A minibinder against a four-helix bundle protein

The surface we are looking at belongs to a four-helix bundle protein from Idiomarinaceae. Our binder covers the target's C-terminal helix, where leucines and an alanine lie among positively charged side chains, and reaches the neighbouring N-terminus.

Here is the target: MIAIEVGIELCVYVYALTKDFPRDERYGLTSQIRRSAVSIPSNIAEGSNRHSLKDFLRFMHIAKGSLAELETQLIIAVRLGYIDDFANDLISRVLKLINALIRSLNYRITNND

And here is our 67-residue starting binder: MLSEDQKTLVKAWLKPNAPEAAEEVGGTPEEAKQFYLDNLDEVVELFSDPDDREAAREMIEEYRRQQ

Predicted complex (target, then binder):
Amino acid sequence: MIAIEVGIELCVYVYALTKDFPRDERYGLTSQIRRSAVSIPSNIAEGSNRHSLKDFLRFMHIAKGSLAELETQLIIAVRLGYIDDFANDLISRVLKLINALIRSLNYRITNND
Amino acid sequence: MLSEDQKTLVKAWLKPNAPEAAEEVGGTPEEAKQFYLDNLDEVVELFSDPDDREAAREMIEEYRRQQ
């Protein structure tokens, strides 16, 4: 599943990006950012293994929320001066895949009975 | 065999409506259309029934042969 693969790529990027964050953030912002990143492909994978389309949709919305949380946390990291910038194109690619899947799931749910 | 609604869903990824696609995934209409085409295999993940999955793959493969 492409969305899972790109979500994992985002996680690997985020772990590298946060590697040199201040040690005081180890259990703070660093941990929160990494948790949000891992949650994205994890929830996509869990949703894709559900038998119910409504369950799949529910997990896709959780993944989308985690992506929004991650983006906000990375913006905070930039404003704190921990990083200069981050890869918006990779975040955008994950968001596009999530949005395309959510729309298609809604169509299937509406037209599948 | 896919229902007509299921075929319509797969075709929406093969020949996406450009303004609608841009609303969903952003970018220019042409970039959005290309996004759906670049990610065609994802549409198969929307089907759980093995026969439906195989029928969706066949539609994608036929489109690719015609390119």

All structures and binding changes here are computed predictions, not measurements. Mutations are always in the binder, and each mutant is built from and compared with the best design so far, which I call the baseline.

We begin with E24D and E45A. In binder helix 2, Glu24 forms a salt bridge with target Arg103, and in helix 3, Glu45 rests against target Met1. Binding-wise, this mutant is predicted to be improved. Asp24 keeps the salt bridge and adds a backbone hydrogen bond to target Asn99, while Ala45 still touches Met1. Target Arg103 also gains packing from binder Glu20 and a salt bridge from binder Glu23. The shorter acid may help this acidic cluster gather around the arginine, though either mutation could be responsible. We carry both forward.

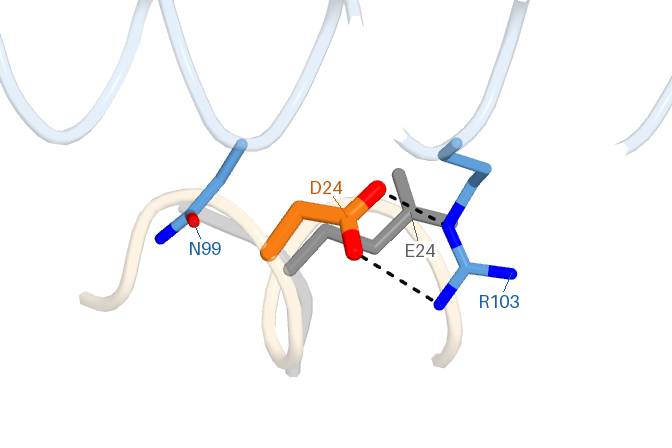
E24D beside target Asn99 and Arg103, with the old side chain gray, the new one orange and target residues blue. Dashes in these pictures mark polar contacts in a single prediction; the text goes by what most predictions agree on, which may be fewer bonds.

Next come D5R and L46Q. Asp5, in binder helix 1, touches target Asn111. Leu46, in helix 3, nestles against target Leu101, Ser104 and Leu105, with a backbone hydrogen bond to Arg108. In this mutant, predicted recognition of the target is far poorer. The binder cannot be placed reliably, so we have no new contacts to read. A polar amide may suit those leucines badly, and an added arginine may be repelled by this basic surface.

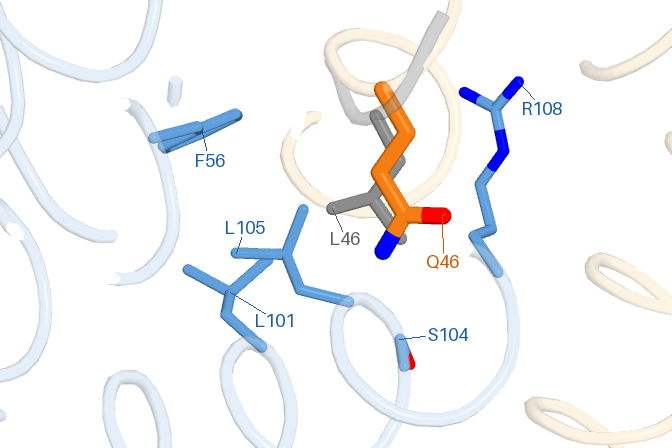
L46Q laid onto the baseline pose, near target Leu101, Ser104 and Leu105.

Now take Y36M and E42Y, both in helix 3. Tyr36 covers target Ala100. Glu42 lies against target Met1, Ile2 and Leu101, and hydrogen-bonds to the backbone of Ile2 and Ala3. Against the target, the mutant is predicted to perform far worse than the baseline, and its position is uncertain. A carboxylate is well suited to accepting backbone hydrogen bonds, an arrangement tyrosine probably cannot copy.

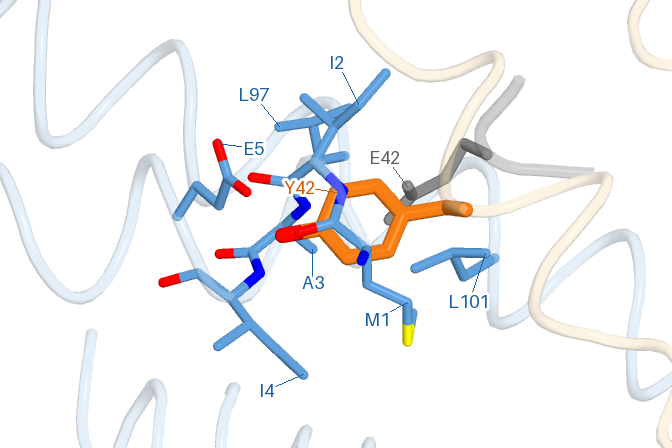
E42Y overlaid on the baseline pose, near target Met1, Ile2, Ala3 and Leu101.

V25A and L46R change the helix 2 valine that touches target Lys96 and the leucine facing target Leu101 and Leu105. This mutant is expected to bind far less avidly than the baseline. No dependable pose emerges, but arginine would plausibly put charge into a greasy patch, while alanine offers less packing surface.

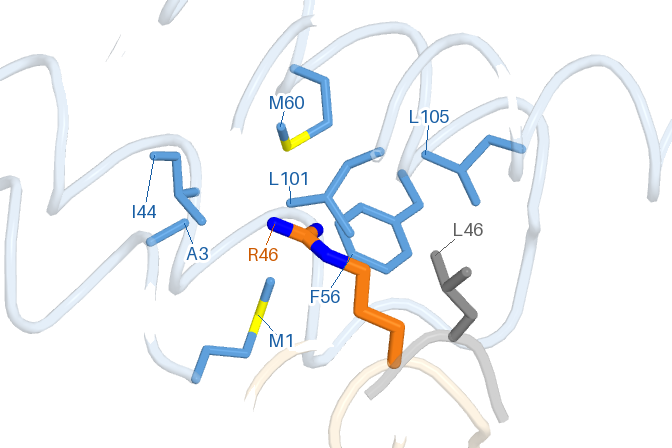
L46R on the baseline pose, near target Phe56, Met60, Leu101 and Leu105.

With E20D and L46F, we shorten a helix 2 acid paired with target Arg103 and enlarge the side chain on target Leu101 and Leu105. The pair probably leaves the binder holding much less tightly, according to the prediction. The placement is doubtful, so I can only suggest that the ring is too bulky or the aspartate too short.

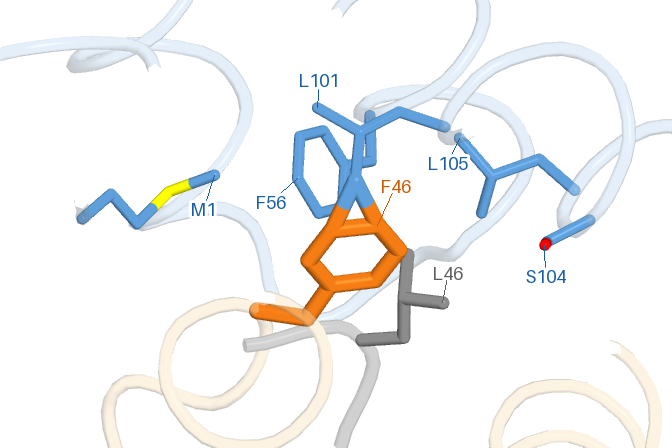
L46F with target Met1, Phe56, Leu101, Ser104 and Leu105.

We meet L46F again, now with V25L at the contact with target Lys96. As far as predicted binding goes, the combination is strongly detrimental, with no trustworthy pose. Phenylalanine has now fared badly with different partners, which casts suspicion on the ring without isolating it.

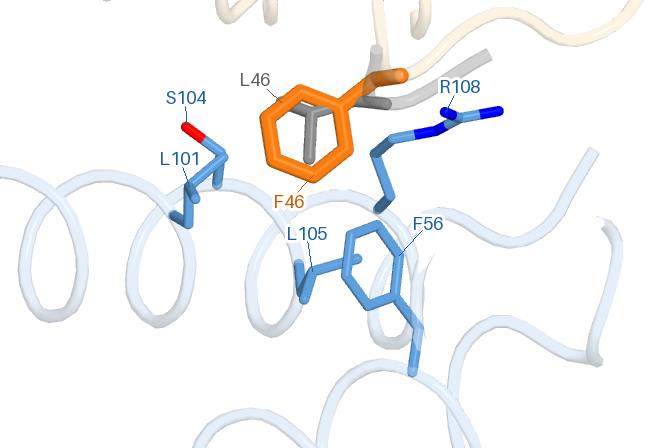
L46F with target Phe56, Leu101, Ser104, Leu105 and Arg108.

D5L and D24W replace two binder acids, one touching target Asn111 and the other engaging target Asn99 and Arg103. Binding-wise, the mutant is predicted to be severely impaired. Its contacts are unresolved, but tryptophan cannot make the salt bridge and may crowd the target helix.

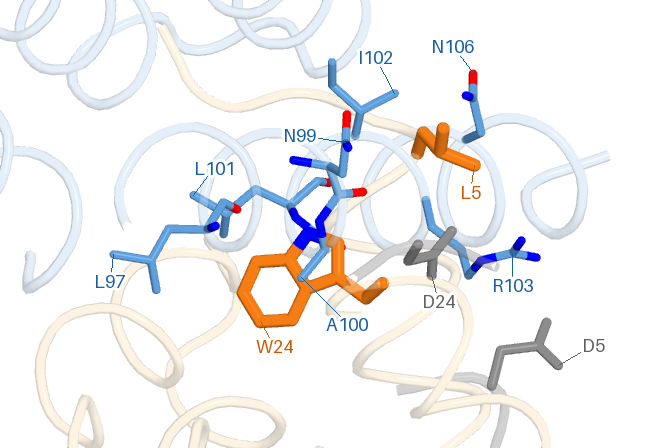
The D24W, D5L mutant on the baseline pose, with target Asn99, Ala100 and Arg103.

Consider F35W and L46I. Phe35, in binder helix 3, lies across target Lys96 and Leu97, and Leu46 meets target Leu101 and Leu105. Modelled recognition is far poorer, and the binder finds no clear position. Both mutations stay hydrophobic, so shape may be the issue: tryptophan is larger, and isoleucine branches closer to the backbone.

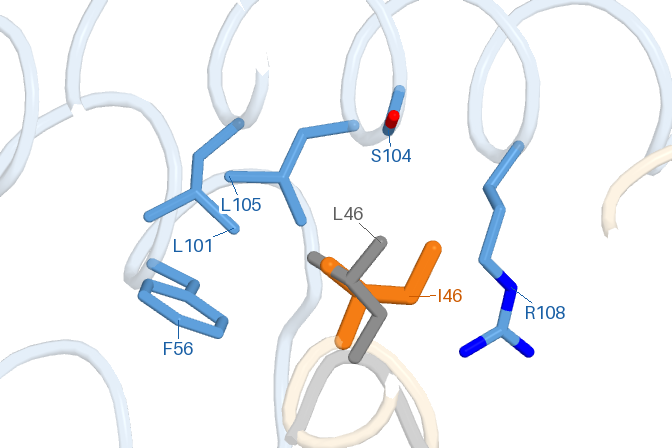
L46I superimposed on the baseline pose, near target Phe56, Leu101 and Leu105.

W13T and Y36I change two binder aromatics resting on target Ala100. Trp13, in helix 1, also hydrogen-bonds to target Ser104. The mutant performs far worse than the baseline in the prediction, without a reliable pose. A small alanine leaves room for large rings, and these shorter replacements probably cannot fill it.

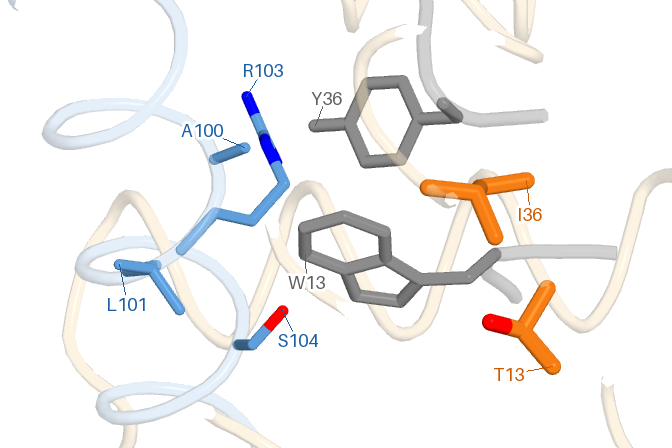
W13T and Y36I on the baseline pose, near target Ala100 and Ser104.

Now we combine W13Q and E42M, at the binder's hydrogen bonds to target Ser104 and the target's N-terminal backbone. The mutant is expected to bind much less avidly than the baseline. We cannot say where it sits, but methionine is a poor hydrogen-bond acceptor and glutamine lacks a broad ring, so either could contribute.

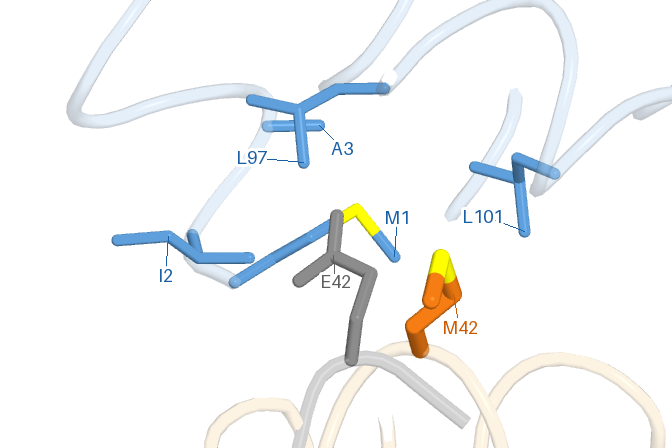
E42M with target Met1, Ile2, Ala3, Leu97 and Leu101.

W13N and F35D exchange the binder's rings over target Ala100 and Leu97 for small polar groups. The prediction is that they leave it binding far less tightly, with no settled pose. Lost hydrophobic cover is a likely reason, whatever attraction aspartate might have for target Lys96.

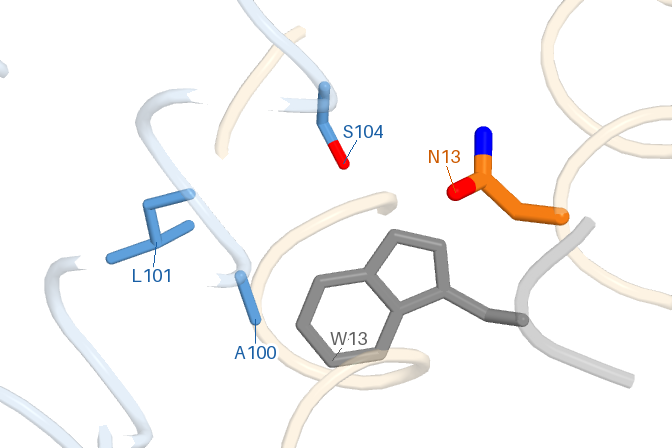
W13N laid onto the baseline pose, near target Ala100, Leu101 and Ser104.

Turn to D24N and N39M. Asp24 pairs with target Arg103, and Asn39, in binder helix 3, touches target Ile2 and Leu97. For computed binding, these mutations are strongly detrimental, and the placement is unreliable. Asparagine keeps aspartate's size but not its charge, which may matter here, although the longer methionine could also be at fault.

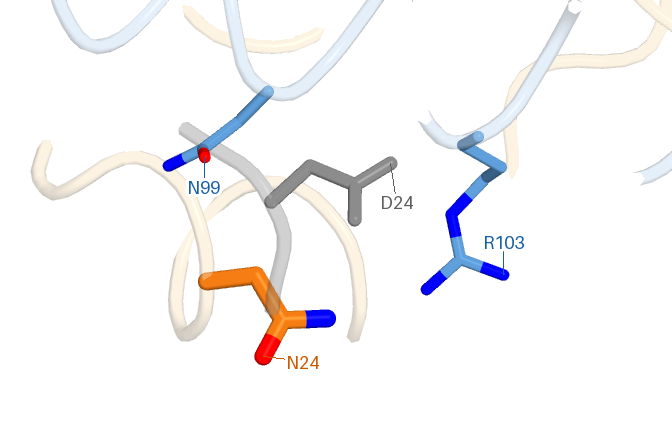
D24N on the baseline pose, beside target Asn99 and Arg103.

V25D and E42N alter the binder's contacts with target Lys96 and the target's N-terminus. Binding-wise, the mutant is predicted to be impaired, though less severely than in the losses so far. Asparagine may fall short of the backbone that glutamate reaches. With the pose uncertain, contacts cannot explain the smaller drop.

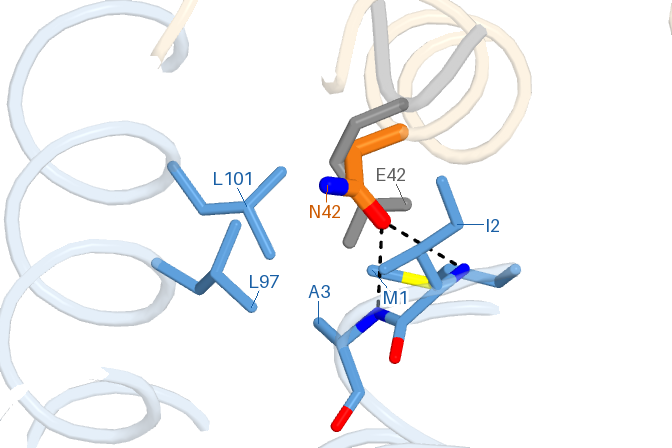
E42N with target Met1, Ile2, Ala3, Leu97 and Leu101.

F35E and Y36R put charges where neighbouring binder rings cover target Lys96, Leu97 and Ala100. Predicted recognition is much poorer, and no convincing complex forms. I would infer that this stretch prefers nonpolar cover, despite the charges around it.

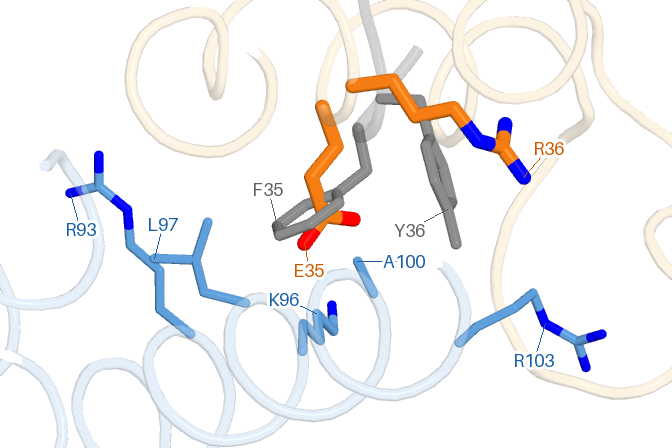
F35E and Y36R on the baseline pose, near target Lys96, Leu97 and Ala100.

D24E restores the original glutamate opposite target Arg103, while E42Q puts an amide at the target's N-terminus. This mutant is computed to perform far worse than the baseline, with no dependable contacts. Glutamine preserves length, so charge may matter at position 42, but the reversal at 24 clouds that reading.

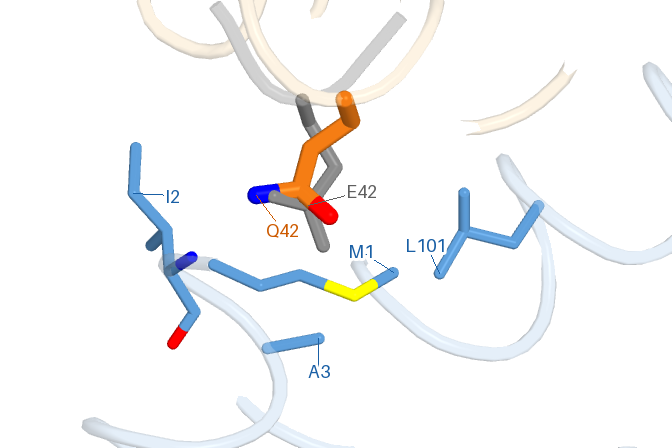
E42Q with target Met1, Ile2, Ala3 and Leu101.

Y36Q and E42T replace the binder's ring on target Ala100 and its acid at target Ile2 and Ala3. The mutant is expected to bind far less avidly than the baseline, and its pose is unclear. Threonine probably lacks the reach, and glutamine the flat packing face.

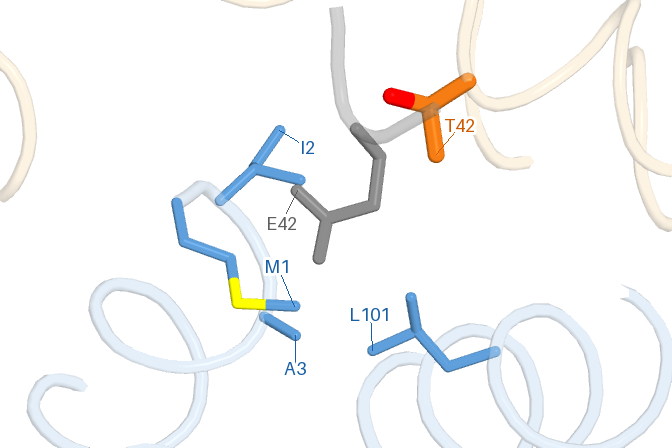
E42T with target Met1, Ile2, Ala3 and Leu101.

D24E and A45L lengthen the binder side chains facing target Arg103 and Met1, respectively. As modelled, they leave it binding much less tightly, with no secure placement. This fits a preference for aspartate at 24, although leucine might instead crowd the target's N-terminus.

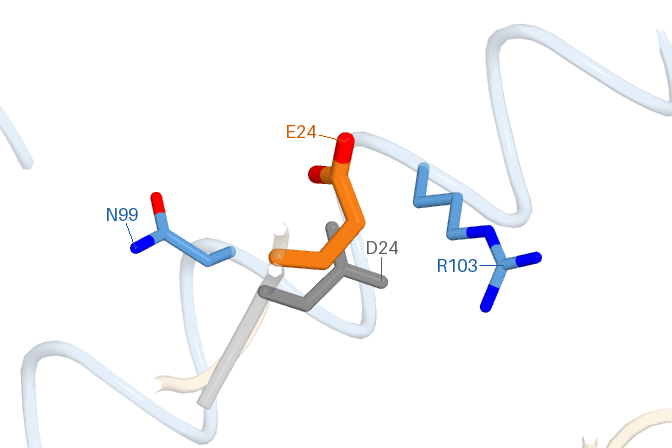
D24E beside target Asn99 and Arg103.

Now take D5N and L40A. Asp5 touches target Asn111, while Leu40, in binder helix 3, has no consistent target contact. As far as predicted binding goes, the pair is highly beneficial. Asn5 keeps its contact and adds hydrogen bonds to target Tyr107 and Asp113. Elsewhere, binder Trp13 now reaches target Leu101, and binder Leu46 reaches target Phe56. An amide can donate a hydrogen bond to an aspartate that another acid would repel, which may explain the gain. Ala40 still makes no steady contact, but could help by changing the binder's own packing. We keep both.

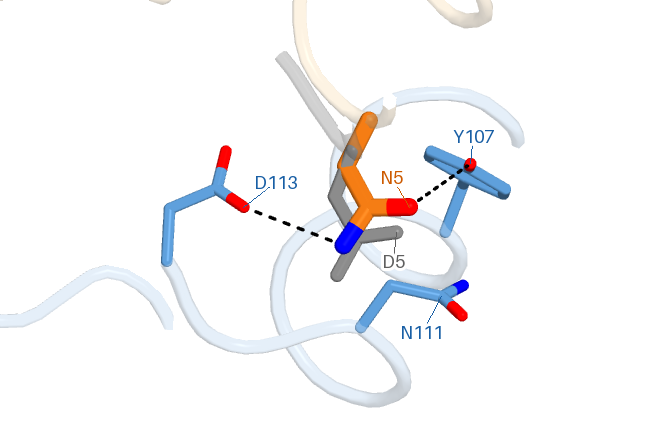
D5N with target Tyr107, Asn111 and Asp113.

That mutant is our best design, carrying D5N, E24D, L40A and E45A, and it is predicted to bind far better than the start.

Here is its sequence: MLSENQKTLVKAWLKPNAPEAAEDVGGTPEEAKQFYLDNADEVVALFSDPDDREAAREMIEEYRRQQ

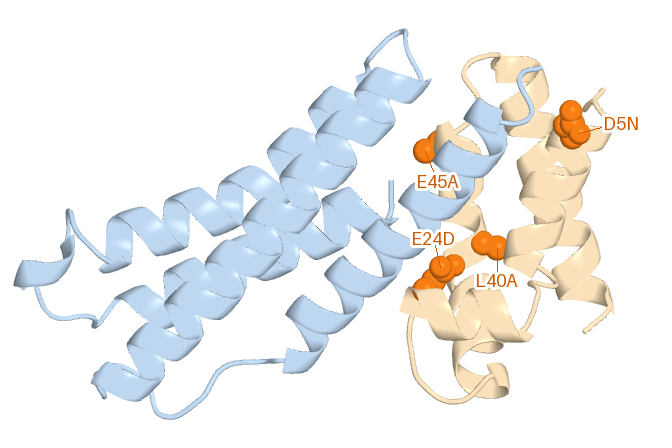
The whole final complex, with the target pale blue, the binder pale orange and side chains that differ from the start as orange spheres.

So what does this target want? Since the mutations came in pairs, each preference is an inference. The predictions favor a hydrophobic centre on the binder: Leu46 against target Phe56, Leu101 and Leu105, and the rings of Trp13, Phe35 and Tyr36 over the target's stretch from Lys96 to Ser104.

Around that centre, they favor matched polar groups. Binder Glu20, Glu23 and Asp24 surround target Arg103, binder Glu42 meets the target's N-terminal backbone, and binder Asn5 bonds to target Tyr107 and Asp113. Alanine serves at binder positions 40 and 45. The predictions argue against shrinking or charging the aromatics, removing the acids at 24 and 42, and replacing Leu46, even with another hydrophobic side chain.